The target is the regulatory protein RecX from Thioalkalivibrio, and the binder is a small designed protein of 86 residues.

Target sequence: MPRSRSKADPADPDAALEAGLRLLVRREHSALELARKLAERGFERDAVDAALERARELDYLSDTRYADFIARHRTEQGYGEQRIRAELAHNGISNDTVNAAIDALEVNWTDQARGQLERHFRYPPDTREDEARMLRHLAGRGFSGGVAHQALAAWKDETP

Starting binder sequence: MSEEQKQRINFFKSLMLSYMKKTSTPEERKAMADFIEDHGPLTNIFIDIFEDFLNGGDSEEAYEAMMRAFGMFLRIFRHSREEKEE

Computed backbone of the complex, before any changes:
């Protein structure tokens, strides 16, 4: 059961900060995501802004850590660079921070896309319809068309 | 303060000091113990979270969440010490 019945003062930045800390202990959040959640809990804008500022000062909140977390987890789940960039941008992460998080992965996106094909389909394409399905799958996972074609070509070339 | 709350504080303190042992000095560990004993709103939040993890079983997800919480509490403590030194 949520604790929405609590009588926290919506204007109290300390109450907003405590609510934010309970969220951040569970996992990393972007500043934008945390602000949205605090607003949904009824905190006023000024209280939310003060809580976010304090959370940053205390190193409770870091867009950099959030970006690194998302980039690594989505890569492990078989997502491509376009998906990671879109998700981070949606959550308010700056382009410089997104670029740093992607660079820190040190991954070859063609190899990642090929691994995703091998895991999902298990066998290389036999028909043009197979190839189209595989390219659509990689596009749905956020790999670029160029990366997707390179991964498919590499897989086909290595298969006897 | 109740005996139950004292036991909760002492248990959390023991876990936190063990977590930080290889990355801290005896002086820092004493300062951490004092920080926990002041048991302000922040410490109570973390005690509640740790108890939730312990009651939630031994899944890998629970373990990772617990380690994140330890790391966050340590960063908060170290940050508060830096502010006092300024």
């Amino acid at each position: 059961m949520p604790r929405s019945r609590s009588k926290a003062d919506p204007a109290d930045p300390d109450a907003a900060l405590e609510a934010g800390l309970r969220l951040l202990v569970r996992r990393e959040h972007s500043a934008l995501e945390l602000a949205r959640k605090l607003a949904e809990r009824g905190f006023e804008r000024d209280a939310v802004d003060a809580a976010l500022e304090r959370a940053r000062e205390l190193d409770y909140l870091s867009d950099t850590r959030y970006a690194d977390f998302i980039a690594r987890h989505r890569t492990e789940q078989g997502y491509g660079e376009q998906r990671i960039r879109a998700e981070l941008a949606h959550n308010g992460i700056s382009n410089d921070t997104v670029n740093a998080a992607i660079d820190a992965l040190e991954v070859n996106w063609t190899d990642q896309a090929r691994g995703q094909l091998e895991r999902h389909f298990r066998y290389p394409p036999d028909t043009r319809e197979d190839e189209a399905r595989m390219l659509r799958h990689l596009a749905g996972r956020g790999f670029s068309g160029g990366v997707a074609h390179q991964a498919l070509a590499a897989w086909k070339d290595e298969t006897p | 303060m109740s005996e139950e709350q004292k036991q909760r504080i002492n248990f959390f303190k023991s876990l936190m000091l063990s977590y930080m042992k290889k990355t801290s000095t005896p002086e820092e560990r004493k300062a951490m113990a004092d920080f926990i004993e002041d048991h302000g709103p922040l410490t109570n939040i973390f005690i509640d979270i740790f108890e939730d993890f312990l009651n939630g079983g031994d899944s890998e997800e629970a373990y990772e969440a617990m380690m994140r919480a330890f790391g966050m509490f340590l960063r908060i403590f170290r940050h508060s010490r830096e502010e006092k030194e300024e």

Every structure and every outcome described here was computed; nothing was measured in an assay, so whether any of these designs really binds is unknown.

Q: D52 sits on helix 3 of the binder. In the starting design, which is the current lead, its acidic side chain has no lasting contact with the target. Does D52G confer improved recognition of the target?

A: No, predicted recognition worsens. The model no longer settles on a trustworthy placement for G52. The old contacts don't explain the loss; one possible reason is that glycine, with no side chain, makes a helix more flexible. D52 stays.

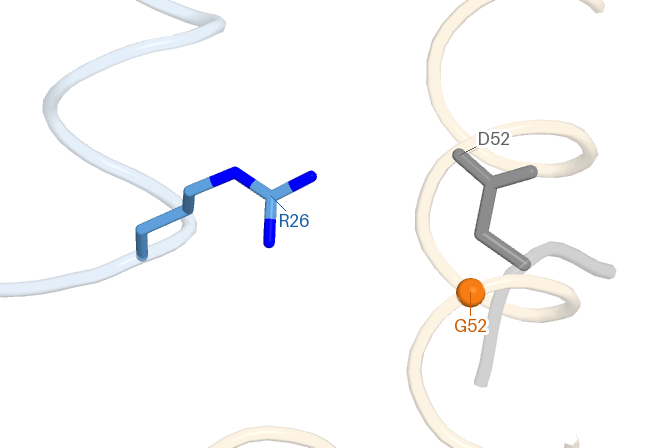
Close-up of D52G, with the old side chain in gray, the new one in orange and the target's R26 in blue. Each close-up shows one of several predicted models, with close polar atoms joined by dashes; some don't hold up in repeat predictions, and the text doesn't count them.

Q: Two swaps arrive together. F53, on helix 3, lightly brushes the target's R26, while I76, on helix 4, rests against the target's Y60. Determine whether the F53H, I76V variant retains, exceeds, or falls short of the predicted binding of the current lead.

A: It retains it, at roughly the same level. H53 makes only light contact with the target's V25 and R26, and V76 still rests against Y60. Elsewhere, contacts shuffle: I49 gains L21 and R68 gains V25, but F46 loses V25 and H79 loses its hydrogen bond to the backbone of E57. Valine is probably still greasy enough to cover the tyrosine. The lead is unchanged.

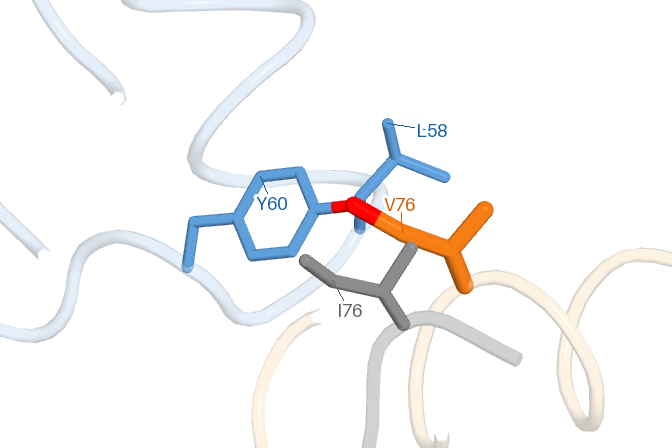
Close-up of I76V beside the target's L58 and Y60.

Q: R75, on helix 4, forms a salt bridge with the target's D59, though it also lies near the target's R65, which carries the same positive charge. Rate R75Y as positive, negative, or null for predicted affinity.

A: Negative, most likely. Y75 has no reliably modelled position against the target. Tyrosine is neutral, so it can't replace arginine's charge pairing with D59, which is the likeliest reason for the drop. R75 stays.

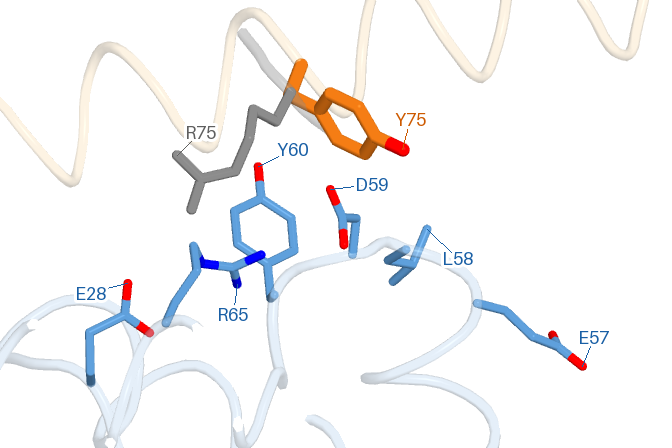
Close-up of R75Y with the target's E28, E57, L58, D59, Y60 and R65.

Q: E83 lies far along helix 4 and only grazes the target's E57. Would the E83Q variant bind the target weaker than the current lead, or stronger?

A: Probably neither; the two are predicted to be roughly equal. Q83 has no lasting contact with the target, and R68 picks up V25. Removing a negative charge near the acidic E57 might sound helpful, but the original contact was so slight that there was probably little to gain. The lead keeps E83.

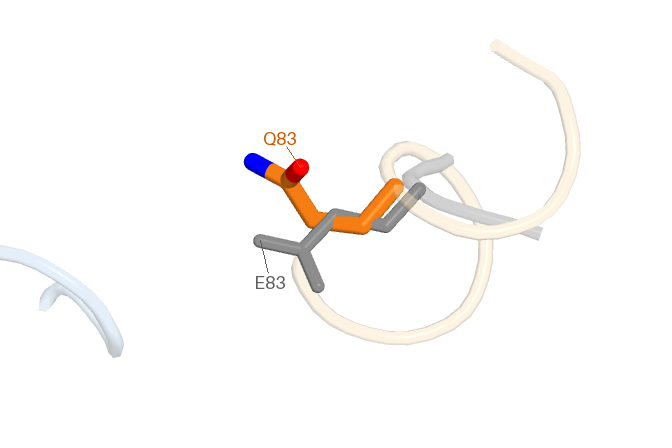
Close-up of E83Q, with the old binder laid onto the new pose and no target residue close enough to be drawn.

Q: Now two helix 4 positions become tyrosine at once. R75 holds its salt bridge with the target's D59, and H79 hydrogen-bonds to the backbone of the target's E57 while resting against L58. Does the R75Y, H79Y pair confer improved recognition of the target?

A: No, recognition is predicted to worsen. Neither tyrosine gets a dependable placement. R75Y alone already gave a worse prediction, so losing that positive charge may be enough to account for this result, and the share due to H79Y can't be separated out. Both original residues stay.

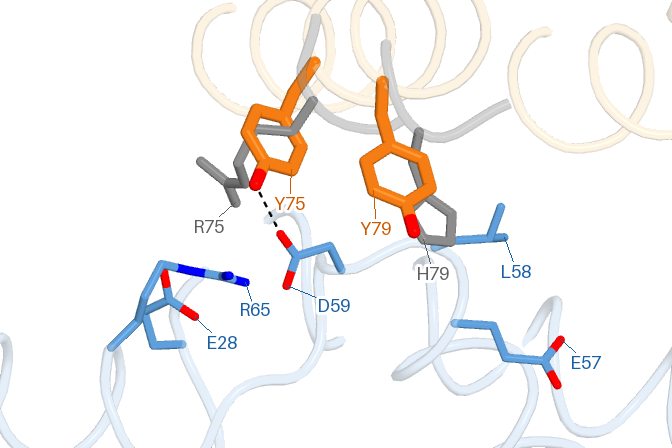
Close-up of H79Y and R75Y with the target's E28, E57, L58, D59 and R65.

Q: A65, on helix 4, lightly touches the target's V25, and R75 still pairs with D59 near R65. Determine whether the A65G, R75E variant retains, exceeds, or falls short of the current lead's predicted binding.

A: It falls short of it. The model is unsure where either new residue belongs at the interface. Glutamate puts a negative charge where arginine's positive one faced the acidic D59, so repulsion is a plausible cause. With two swaps made together, though, the effect of A65G stays unknown. Neither is carried forward.

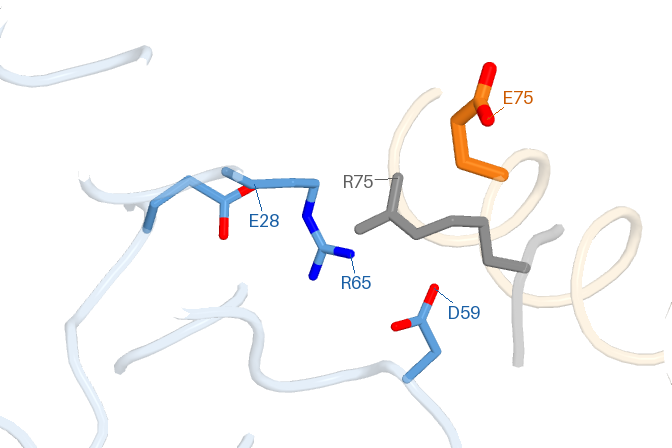
Close-up of R75E with the target's E28, D59 and R65.

Q: Here the charge reversal stands alone, with A65 left in place. R75 again starts from its salt bridge with the target's D59, close to the like-charged R65. Rate R75E as positive, negative, or null for predicted affinity.

A: Negative, most likely. E75 again lacks a believable pose, so this swap is harmful in the predictions even without A65G. A nearby R65 might have welcomed a glutamate, but the clash of charge with D59 probably matters more. R75 remains in the lead.

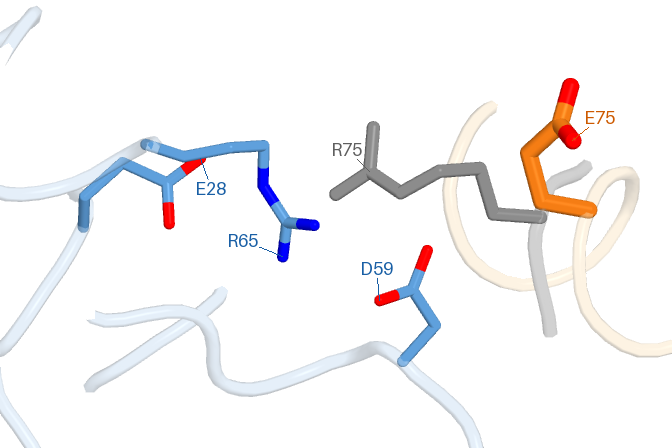
Close-up of R75E, made alone, with the target's E28, D59 and R65.

Q: H79, on helix 4, combines a hydrogen bond to the backbone of the target's E57 with contact against L58. Would the H79I variant bind the target weaker than the current lead, or stronger?

A: Probably neither; the prediction is about level. I79 gives up the hydrogen bond but keeps its place against L58, a sensible match of greasy with greasy that may offset the loss. Nearby, A69 gains V25 and R75 now lies against D59, while F46 loses V25. The lead keeps H79.

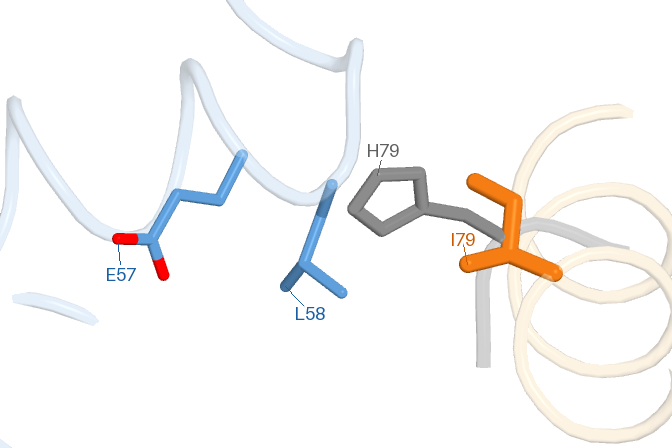
Close-up of H79I with the target's E57 and L58.

Q: R68, on helix 4, lies against the target's R27. Does R68W confer improved recognition of the target?

A: No, predicted recognition worsens. W68 can't be placed with any certainty. Tryptophan is bulky and mostly greasy, and this patch of the target includes charged residues such as R26, R27 and E28, so a poor fit in size and polarity is a reasonable guess. R68 stays.

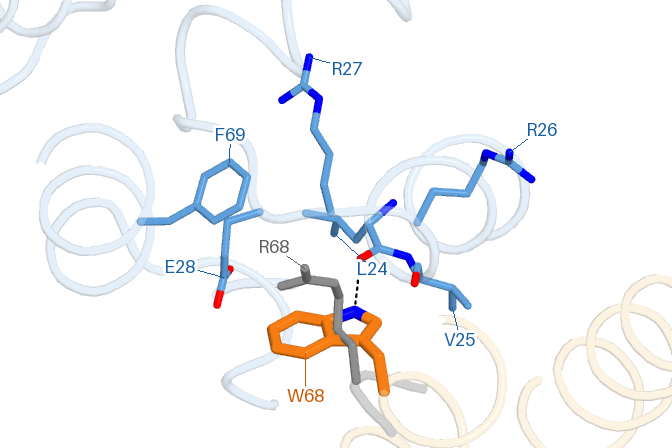
Close-up of R68W with the target's L24, V25, R26, R27, E28 and F69.

Q: On helix 3, D48 forms a salt bridge with the target's R22, and F53 lightly brushes R26. Determine whether the D48Q, F53M variant retains, exceeds, or falls short of the current lead's predicted binding.

A: It retains it, more or less. Q48 only skims R22, and M53 has no lasting contact. H79 also loses both E57 and L58, yet I49 gains L21, and R68 and A69 each gain V25. These new greasy contacts may compensate for the lost charge pair, though the two swaps can't be judged separately. Neither is adopted.

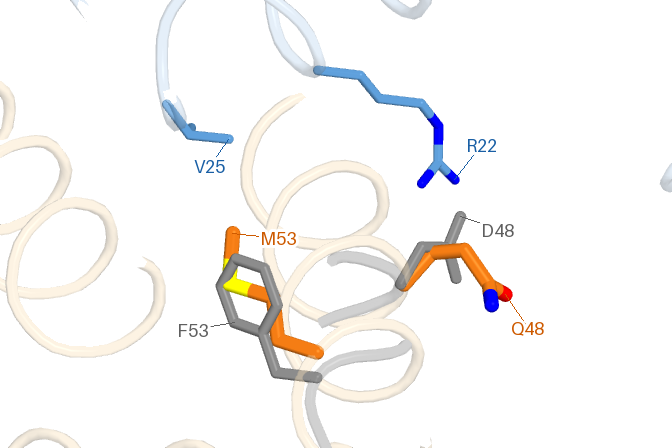
Close-up of D48Q and F53M, with the old binder laid onto the new pose, beside the target's R22 and V25.

Q: F53 is changed by itself this time, starting from its light touch on the target's R26. Rate F53Y as positive, negative, or null for predicted affinity.

A: Null, most likely. Y53 lightly touches V25 and R26, keeping the aromatic ring and adding a hydroxyl. Further away, the binder's D48 gains a salt bridge with the target's R3, while the binder's R8 comes near that same arginine, an unfavorable pairing of like charges. A position with such slight contact probably has little influence. F53 stays.

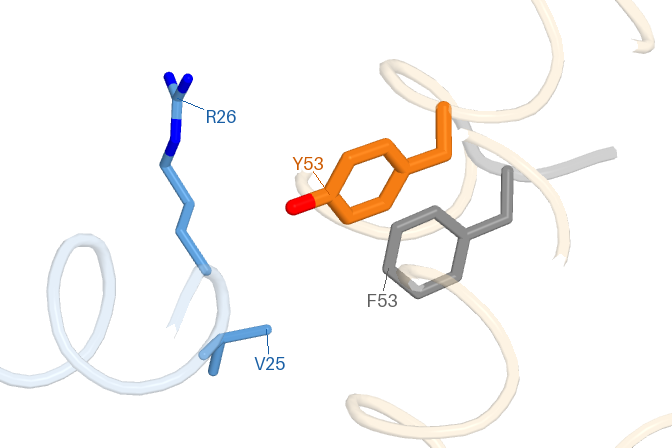
Close-up of F53Y with the target's V25 and R26.

Q: Back on helix 3, D52 still has no lasting contact in the current lead. Would the D52W variant bind the target weaker than the current lead, or stronger?

A: Weaker, most likely. W52 has no convincing pose. The contacts again offer no direct explanation, but this swap, like D52G, removes a polar side chain near the target's positively charged R26, and that may be what the two have in common. D52 stays.

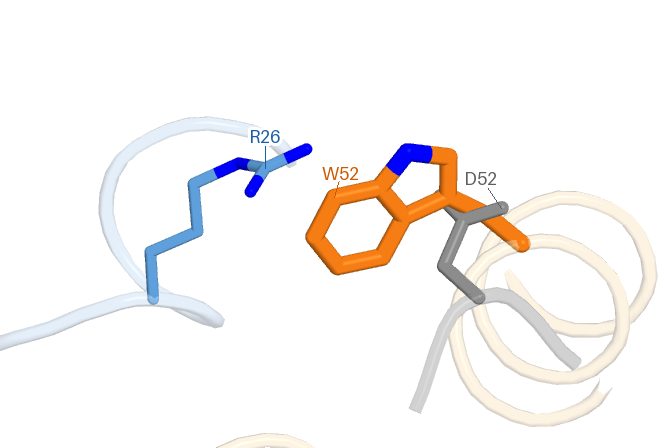
Close-up of D52W with the target's R26.

Q: I49, on helix 3, rests against the target's V25. Does I49V, which trims the side chain by one carbon, confer improved recognition of the target?

A: Yes, predicted recognition improves by a large margin. V49 keeps V25 and adds contact with R26. The smaller side chain may simply fit better here, but one extra contact doesn't fully explain so large a gain. I49V is carried forward, and the variant becomes the current lead.

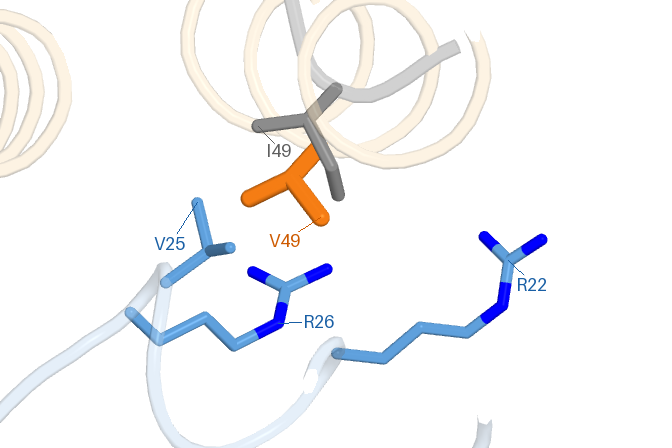
Close-up of I49V with the target's R22, V25 and R26.

Q: In this new lead, D52 does form a salt bridge with the target's R26, and R68 lies against the target's F69. Determine whether the D52Q, R68H variant retains, exceeds, or falls short of the current lead's predicted binding.

A: It exceeds it, plainly though not enormously. Q52 trades the salt bridge for a hydrogen bond to R26. H68 hydrogen-bonds to the backbone of L24 and R27 and lies against V25, R26, R27 and E28, while V49 gains R22. Histidine, being both polar and aromatic, plausibly suits this mixed surface, but the two swaps came together and the credit can't be divided. Both are carried forward alongside I49V.

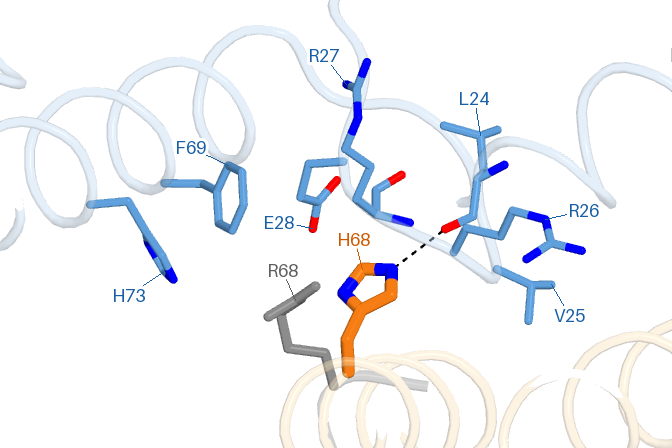
Close-up of R68H with the target's L24, V25, R26, R27, E28, F69 and H73.

Q: M72, on helix 4, nestles against the target's L24, V25 and Y60 in the current lead. Rate M72Q as positive, negative, or null for predicted affinity.

A: Negative, most likely, and strongly so. Q72 hydrogen-bonds to the backbone of L24 but loses its predecessor's greasy contacts, and R75 loses a salt bridge with E28. A polar side chain is probably a poor substitute among these mostly nonpolar neighbors. M72 stays.

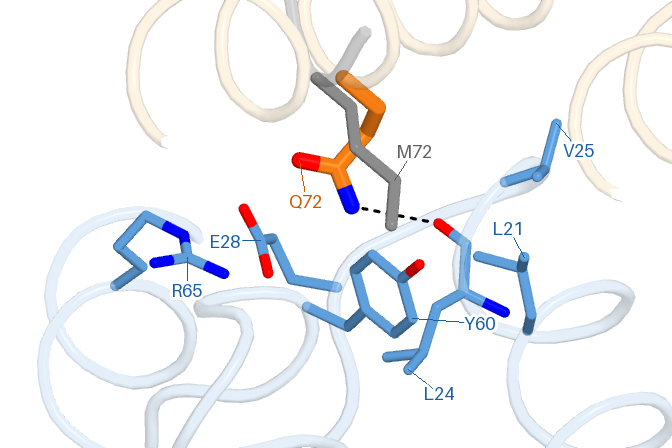
Close-up of M72Q with the target's L21, L24, V25, E28, Y60 and R65.

The best design overall therefore carries I49V, D52Q and R68H, and is predicted to bind far better than the starting design.

Final binder sequence: MSEEQKQRINFFKSLMLSYMKKTSTPEERKAMADFIEDHGPLTNIFIDVFEQFLNGGDSEEAYEAMMHAFGMFLRIFRHSREEKEE

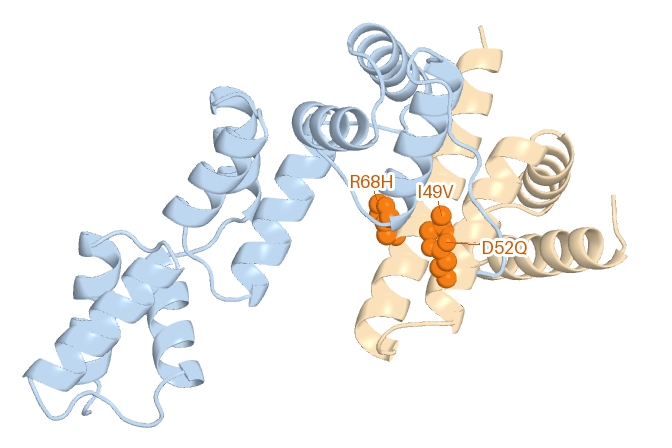
The whole final complex, with the target in pale blue, the binder in pale orange, and the side chains that differ from the start as orange spheres.

What does this target want from a binder? The predictions favor a greasy core bordered by polar and charged contacts. At the core, position 72 calls for a nonpolar side chain such as methionine against L24, V25 and Y60; glutamine there is costly. Position 49 favors compact valine over isoleucine. I45 and F46 add greasy contact with the target's first helix, though neither was tested.

Around that core, position 75 needs a positive charge facing D59 and E28: tyrosine and glutamate both do worse. Position 68 disfavors tryptophan, while histidine looks promising, and position 52 seems to want a polar side chain near R26, not glycine or tryptophan. Because D52Q and R68H were tried only together, their separate merits remain open.

Other positions look more forgiving. F53 tolerates tyrosine, E83 tolerates glutamine, and H79 tolerates isoleucine, which keeps contact with L58. I76V and D48Q also appear acceptable, though each was tried only alongside a swap at F53. The things to avoid, then, are losing the positive charge at 75, placing a polar side chain at 72, and putting bulky tryptophan at 52 or 68.